# A nanobody against a FeS assembly SUF system protein

The target is a FeS assembly SUF system protein from Bacteroidota, or possibly one domain of it. The SUF system builds iron-sulfur clusters.

Target sequence: METDEDALAEVVIDKIKLVYDPEIPLNVYDLGLIYRVDINNYDVAITMTLTNPACPSGSEIAGAVKRVIEDIPGVRSTTVRVTFDPPYSPEMMSDAARLELGLL

Starting nanobody: QVQLVESGGGLVQAGGSLRLSCAASGSIFGISNFGWYRQAPGKQRELVAAITSGGSTNYADSVKGRFTISRDNAKNTVYLQMNSLKPGDTAVYYCNLELPLPLYTLVYWGQGTQVTVSS

Co-folded model of the target and the binder:
């Protein structure tokens, strides 16, 4: 049996946690870069931001997110959209990320 | 398990009415926001109506006064009552469920139901 539909959102988040920011050594989920996860059956769409809109690695980060989700058994398509509205703020980080960076 | 099942679409003459239903499975119905969207061939999907978990509603200008979104928490179902239908209302209609979580918004989409309004 392929990925359980009940568990797909959790698996998507677990895969996103494998993708790291090139400037801050934390994964893009814990940094708060994921704004939205859309699940349409087995079609997945991600809306995310970057810590720096001028970052030259932005397309590589988005591509990595797309690839890790595409590896989930049963996923039919994945799209990733990068937005800066709202602009990123460090307040978007998880409590775990703040602890790891010594900000708590 | 979250699944959204739309029903109630079909062929109707201009001036007629249809009621679309979106049945949601799972325990999160009461805390979720819902929307109805539509997409005509060659066009972008557009918001038609939305209803929050608290019952506040919002409508696209093109449907105000003709369409009504409602929710029945006892039946885990969201409705779109469509009156005074026009050929321009022809589209596939989708419902979605939005669940705000601490770090991101999780959104589930239904499969869509076709509405065709003949002149």
């Amino acid at each position: 049996m392929e990925t359980d539909e009940d568990a797909l959102a959790e698996v998507v988040i677990d895969k996103i946690k494998l993708v790291y920011d090139p400037e801050i050594p934390l994964n893009v989920y814990d940094l708060g870069l994921i704004y939205r996860v859309d699940i349409n059956n087995y079609d997945v769409a991600i809306t995310m931001t970057l810590t720096n809109p001028a970052c030259p690695s932005g397309s590589e980060i988005a591509g990595a997110v797309k690839r890790v989700i595409e590896d989930i058994p049963g996923v039919r398509s994945t799209t990733v959209r990068v937005t800066f509205d709202p602009p990123y703020s460090p307040e978007m980080m998880s409590d775990a990320a703040r602890l790891e960076l010594g900000l708590l | 398990q979250v699944q959204l099942v739309e029903s109630g679409g079909g062929l109707v003459q201009a001036g007629g009415s249809l009621r679309l239903s979106c049945a949601a499975s799972g325990s999160i119905f009461g805390i979720s926001n819902f929307g109805w969207y539509r997409q005509a061939p060659g066009k972008q999907r557009e918001l038609v109506a939305a209803i929050t978990s608290g019952g506040s509603t919002n409508y696209a200008d093109s449907v105000k006064g003709r369409f009504t979104i409602s929710r029945d928490n006892a039946k885990n179902t969201v409705y779109l009552q469509m009156n005074s239908l026009k050929p321009g209302d022809t589209a596939v209609y989708y419902c979605n469920l939005e669940l705000p979580l601490p770090l991101y918004t999780l959104v589930y989409w239904g499969q869509g139901t076709q509405v065709t309004v003949s002149s």

The site combines a target strand, Y35 to N40, with neighboring helical residues such as A9, I13 and Y29. The nanobody's CDR3 runs along the strand and pairs with its backbone. Numbering is sequential along each chain, not by an antibody scheme.

All structures and changes in binding here are predictions, not measurements. Each step mutates the parent, meaning the best design so far, and is compared with it.

## Step 1

The binder takes S to K at position 27 in CDR1 and Y to F at position 104 in CDR3. S27 has no lasting contact, while Y104 lies against the target's I13, Y29, I34, Y35 and V37.

Computed binding goes up, and both mutations enter the parent. K27 grazes the target's D6, and F104 keeps the tyrosine's neighbors. Shedding a hydroxyl may suit this hydrophobic patch, and lysine may suit the acidic target, but their effects cannot be separated.

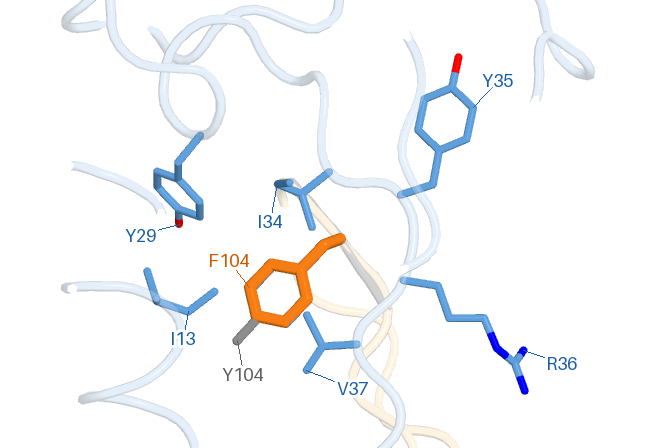
Y to F at position 104, with the old side chain gray, the new one orange, and target residues including I13, Y29 and V37 blue. Here and below, any dashes link polar atoms that lie close in one sampled model; only those that persist from model to model count as bonds in the text.

## Step 2

Next come S to A at position 32 and T to S at position 105. S32 makes no regular contact; T105 forms backbone hydrogen bonds with the target's Y35 and V37.

Computed binding drops sharply, so the parent stands. The variant cannot be placed reliably. Serine offers the same backbone atoms but lacks threonine's strand-favoring branch, which could matter, as could the CDR1 mutation.

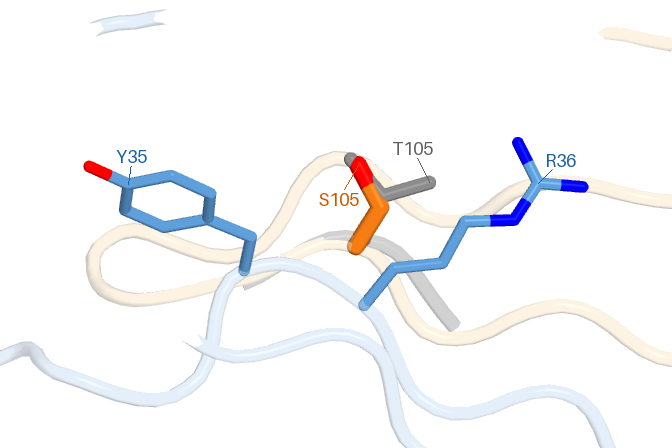
T to S at position 105, beside target Y35 and R36.

## Step 3

This step pairs L to W at position 106 with V to N at position 107. L106 touches the target's A9 and V37. V107 rests against target R36 and D38 and pairs its backbone with V37 and I39.

The result is a steep fall in computed binding, and neither mutation stays. No dependable binding mode emerges. Tryptophan may be too bulky, or asparagine too poor a strand former.

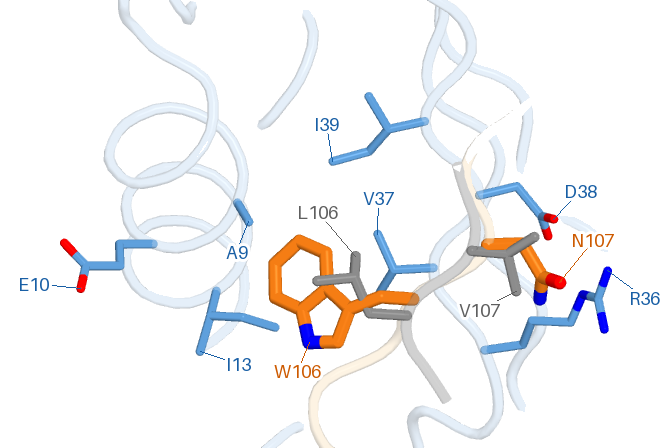
L to W at position 106 and V to N at position 107, overlaid on the parent's pose near target A9, I13 and R36 to I39.

## Step 4

The only mutation is L to I at position 103, where leucine touches the target's Y29 and S94.

Computed binding goes far down, and leucine remains. I103 still meets Y29 but loses S94. Branching next to the backbone probably shortens its reach or strains the loop.

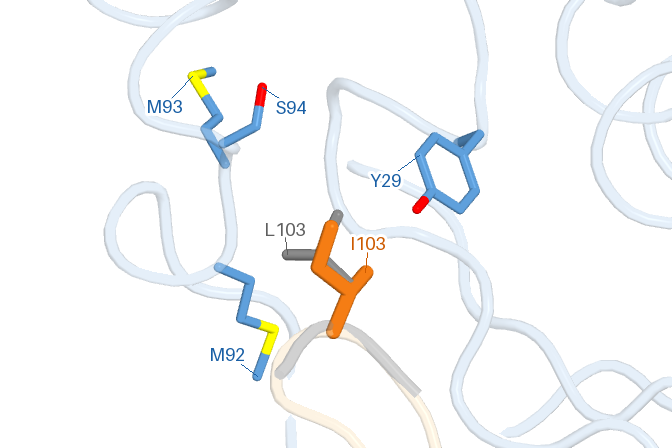
L to I at position 103, with target Y29 and M92 to S94.

## Step 5

Here K to R at position 27 accompanies E to Y at position 98. K27 brushes the target's D6, and E98 forms a salt bridge with the target's R36.

The pair is discarded, as computed binding falls heavily. The model finds no convincing arrangement. Arginine preserves the charge at 27, so replacing the glutamate looks the likelier cause.

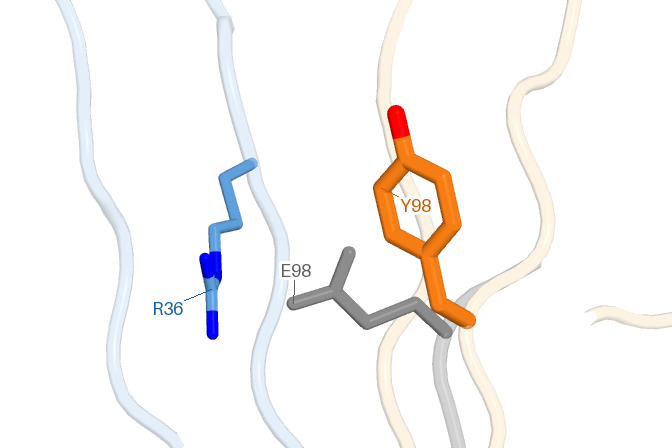
E to Y at position 98, near target R36.

## Step 6

E to Y at position 98 now comes alone, replacing the salt-bridge partner of the target's R36.

Again computed binding drops a long way, and the parent keeps E98. The placement is uncertain, so tyrosine is enough to do the damage without R27. Either the lost charge or a large ring at the base of CDR3 could be responsible.

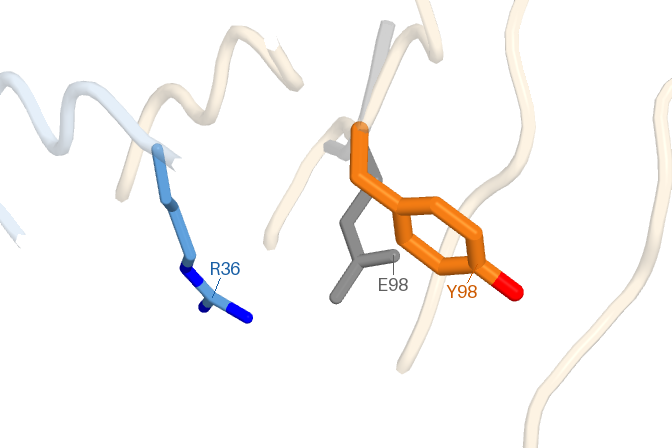
The single mutation E to Y at position 98, with target R36.

## Step 7

The mutations are L to Y at position 103 and Y to G at position 108. L103 contacts the target's Y29 and S94, and Y108 leans on the target's I39.

Computed binding plunges, leaving the parent unchanged. There is no trustworthy complex to inspect. Glycine removes a ring and probably loosens the strand, while tyrosine may not fit at 103.

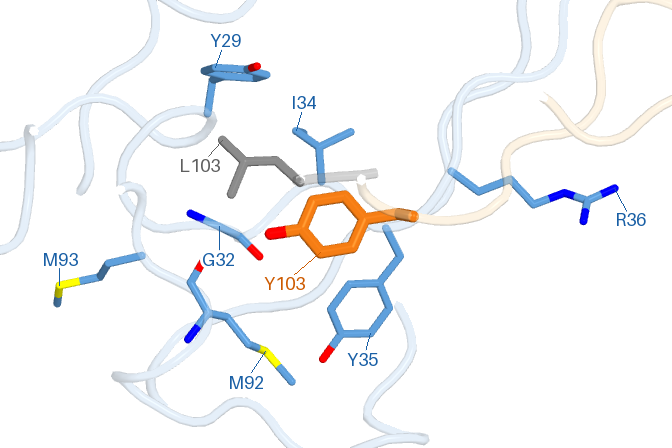
L to Y at position 103, overlaid on the parent's pose near target Y29, I34, M92 and M93.

## Step 8

This time the mutation is L to F at position 106, whose leucine sits against the target's A9 and V37.

Computed binding rises, and F106 is carried forward. The ring keeps those neighbors and adds target L8, V12 and I39, apparently filling the space between helix and strand more fully.

The binder also shifts. T105 now touches target R36 and Y108 reaches target L8, while V107 loses its packing against R36 and D38. The salt bridge from E98 disappears too, so it is dispensable in this pose.

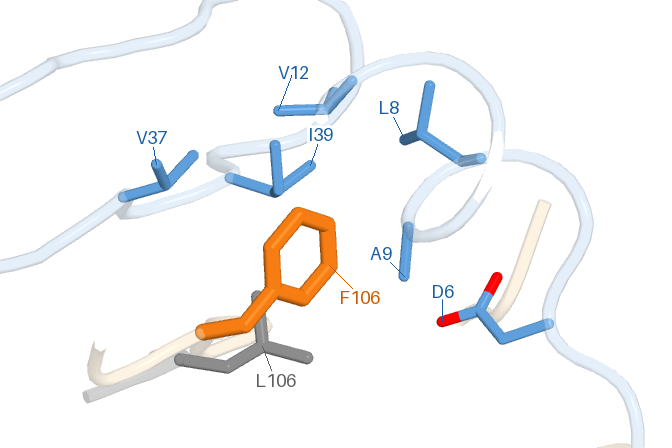
L to F at position 106, among target L8, A9, V12, V37 and I39.

## Step 9

F to L at position 104 comes with Y to D at position 108. F104 occupies the patch around the target's I13, Y29 and V37. Y108 hydrogen bonds to target D6 and lies against D6, L8 and I39.

A large drop in computed binding rules out the pair. The variant has no well-defined position on the target. Leucine may underfill the patch, and aspartate would put a negative charge near D6.

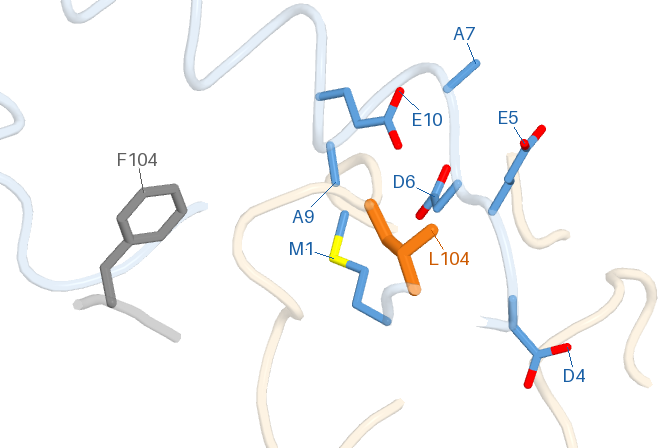
F to L at position 104, overlaid on the parent's pose, with target M1, D4 to A7, A9 and E10.

## Step 10

The binder receives L to T at position 99 and F to R at position 106. L99 touches the target's D6; F106 sits among target L8, A9, V12, V37 and I39.

Computed binding goes down steeply, and the parent is retained. The docking becomes unreliable. Burying arginine among aliphatic side chains is a plausible cause, though T99 may contribute.

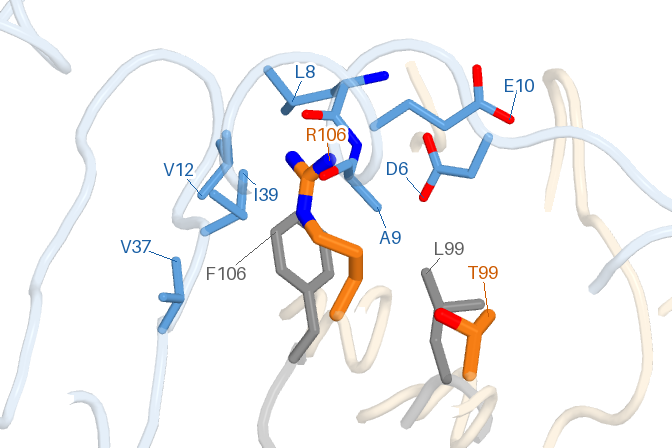
L to T at position 99 and F to R at position 106, overlaid on the parent's pose near target D6, L8, V12 and I39.

## Step 11

Here I to N at position 31 joins L to M at position 103. I31 contacts the target's D4, and L103 the target's Y29 and S94.

Computed binding goes up, making this the new parent. N31 has no persistent contact, M103 keeps Y29 and S94, and F104 additionally reaches target I16. Flexible methionine may let the loop settle deeper, or it may help to remove a greasy residue from beside D4. Neither mutation is tested alone.

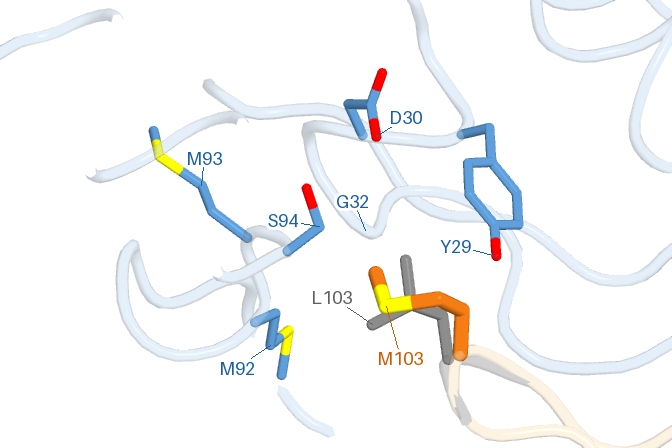
L to M at position 103, with target Y29, D30 and M92 to S94.

## Step 12

The mutations are P to Y at position 102 and V to Y at position 107. P102 skims the target's Y29, and V107 pairs its backbone with target V37 and I39.

Computed binding sinks far below the parent's, and both are dropped. Y102 and F106 now touch target I13, and Y107 adds R36 and D38 while keeping its backbone bonds. However, F104 loses target I16 and Y35, and T105 loses its backbone bond to Y35. The added contacts seem to come at the cost of unseating the loop's center.

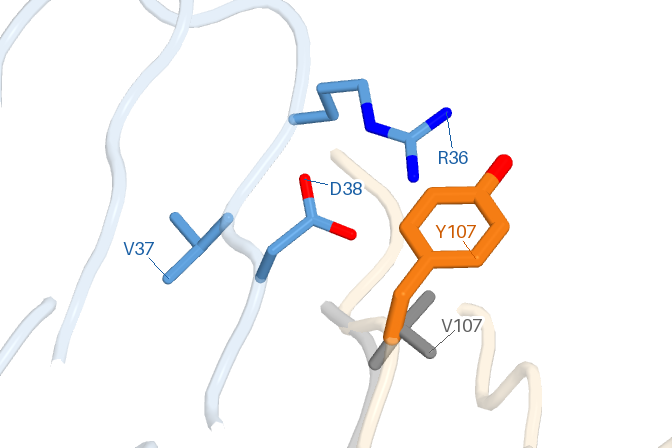
V to Y at position 107, beside target R36, V37 and D38.

## Step 13

F to W at position 104 replaces the ring surrounded by the target's I13, I16, Y29, I34, Y35 and V37.

Computed binding falls sharply, so F104 stays. The model cannot settle on a placement. Tryptophan's double ring is probably too large for this pocket.

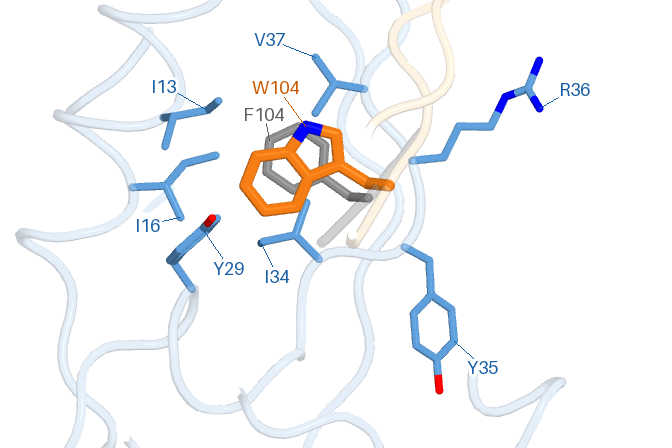
F to W at position 104, among target I13, I16, Y29 and I34 to V37.

## Step 14

The mutation is V to S at position 107, where valine's contacts are backbone bonds to the target's V37 and I39.

Down goes computed binding, by a wide margin, and valine is kept. Yet S107 preserves those bonds and adds a hydrogen bond to target D38, while the binder's V2 and Q3 reach target E5 and Y42. The contacts do not explain the loss. Valine's stronger preference for a strand conformation might.

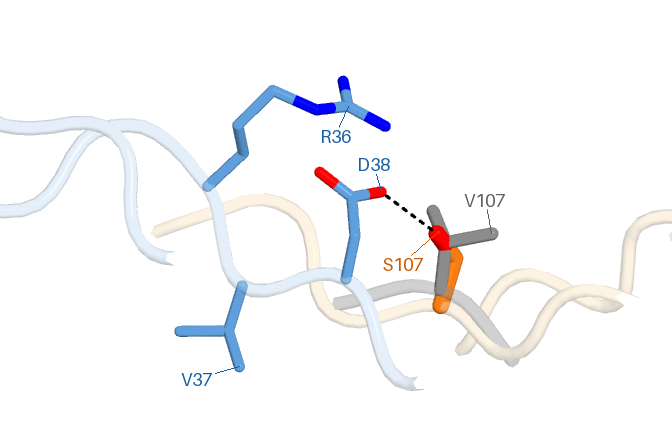
V to S at position 107, next to target R36, V37 and D38.

## Step 15

M to L at position 103 and F to Y at position 104 restore the starting residues. M103 touches the target's Y29 and S94, and F104 fills the pocket that includes target I16.

Computed binding drops markedly, and the parent holds. The complex is poorly determined, although the starting design accommodates both residues. Context evidently matters: the pose adopted with F106 may leave less room for a hydroxyl at 104, though L103 could share the blame.

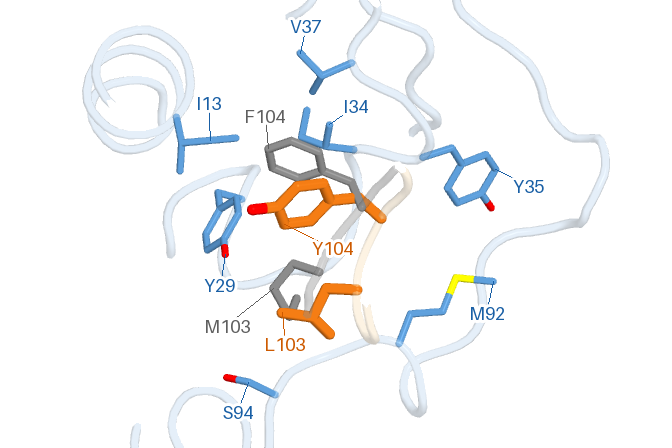
M to L at position 103 and F to Y at position 104, with target I13, Y29, V37 and S94.

## Step 16

Now comes F to N at position 104, in the pocket lined by the target's I13, I16, Y29, I34, Y35 and V37.

The loss in computed binding is large, and the mutation is rejected. No credible docking results. A small polar amide would likely leave the pocket underfilled while being costly to strip of water.

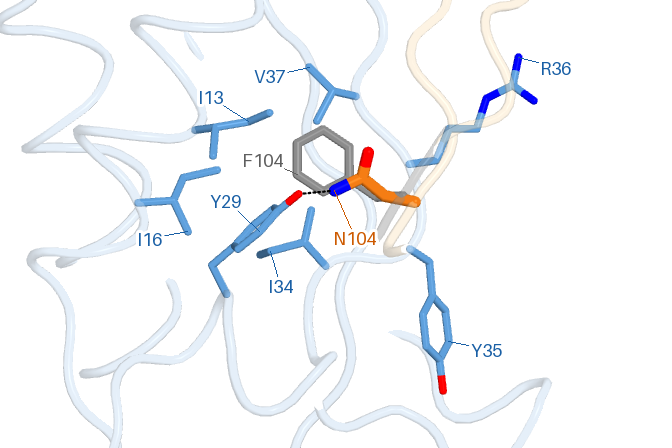
F to N at position 104, among target I13, I16, Y29 and I34 to V37.

## Step 17

This step combines P to V at position 102 with F to E at position 106. P102 lightly touches the target's Y29; F106 is nestled among target L8, A9, V12, V37 and I39.

Computed binding goes far down, and neither is adopted. The binder's position is unresolved. Glutamate would bring charge into a hydrophobic hollow on an already acidic protein, and losing proline may also relax the loop.

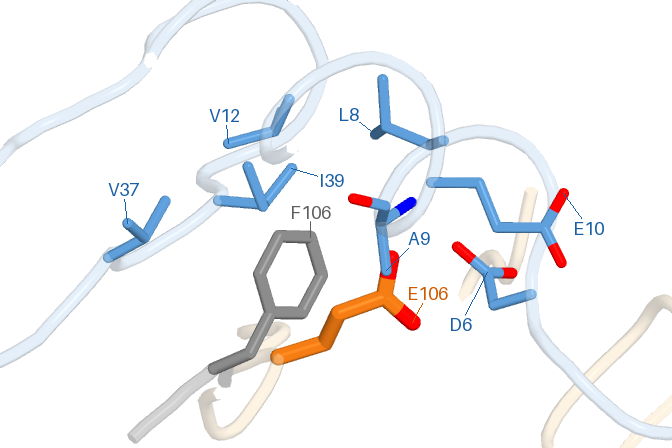
F to E at position 106, overlaid on the parent's pose near target L8, A9, E10, V12 and I39.

## The final design and what the target favors

The best design is the parent from step 11, carrying K27, N31, M103, F104 and F106. Its computed binding is far above the starting design's, and its interface is predicted with confidence.

Final nanobody: QVQLVESGGGLVQAGGSLRLSCAASGKIFGNSNFGWYRQAPGKQRELVAAITSGGSTNYADSVKGRFTISRDNAKNTVYLQMNSLKPGDTAVYYCNLELPLPMFTFVYWGQGTQVTVSS

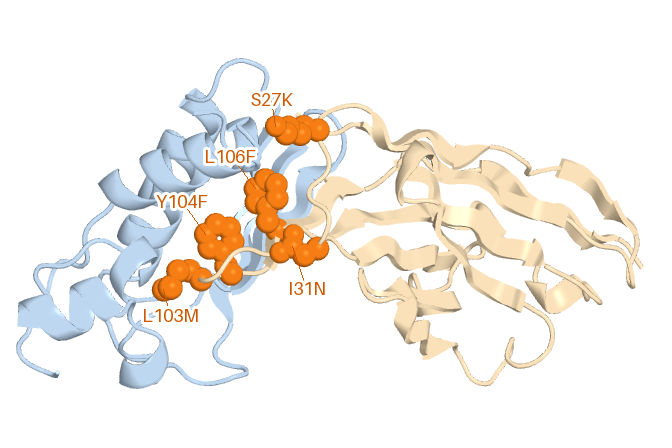
The final complex, with the target pale blue, the binder pale orange and side chains that differ from the start as orange spheres.

The predictions favor a binder that extends the target's sheet. T105, V107 and framework W109 pair their backbones with target Y35, V37 and I39. Branched, strand-forming side chains appear to suit 105 and 107, with the clearest evidence at 107.

Phenylalanines anchor this strand. F104 fills the pocket around target I13, I16, Y29 and I34, and F106 the hollow around L8, A9, V12 and I39. The gain from F106 is the only one traced to a single mutation. On either side, methionine or leucine at 103 reaches target Y29 and S94, and Y108 covers L8 and I39 while hydrogen bonding to D6.

The predictions disfavor tryptophan or asparagine at 104, isoleucine at 103, serine at 107 and tyrosine at 98. Charge at 106 and loss of P102 or Y108 also look unfavorable, though these appear only in paired mutations. Extra contacts alone do not ensure better computed binding; the favored designs keep both rings seated and the backbone pairing intact.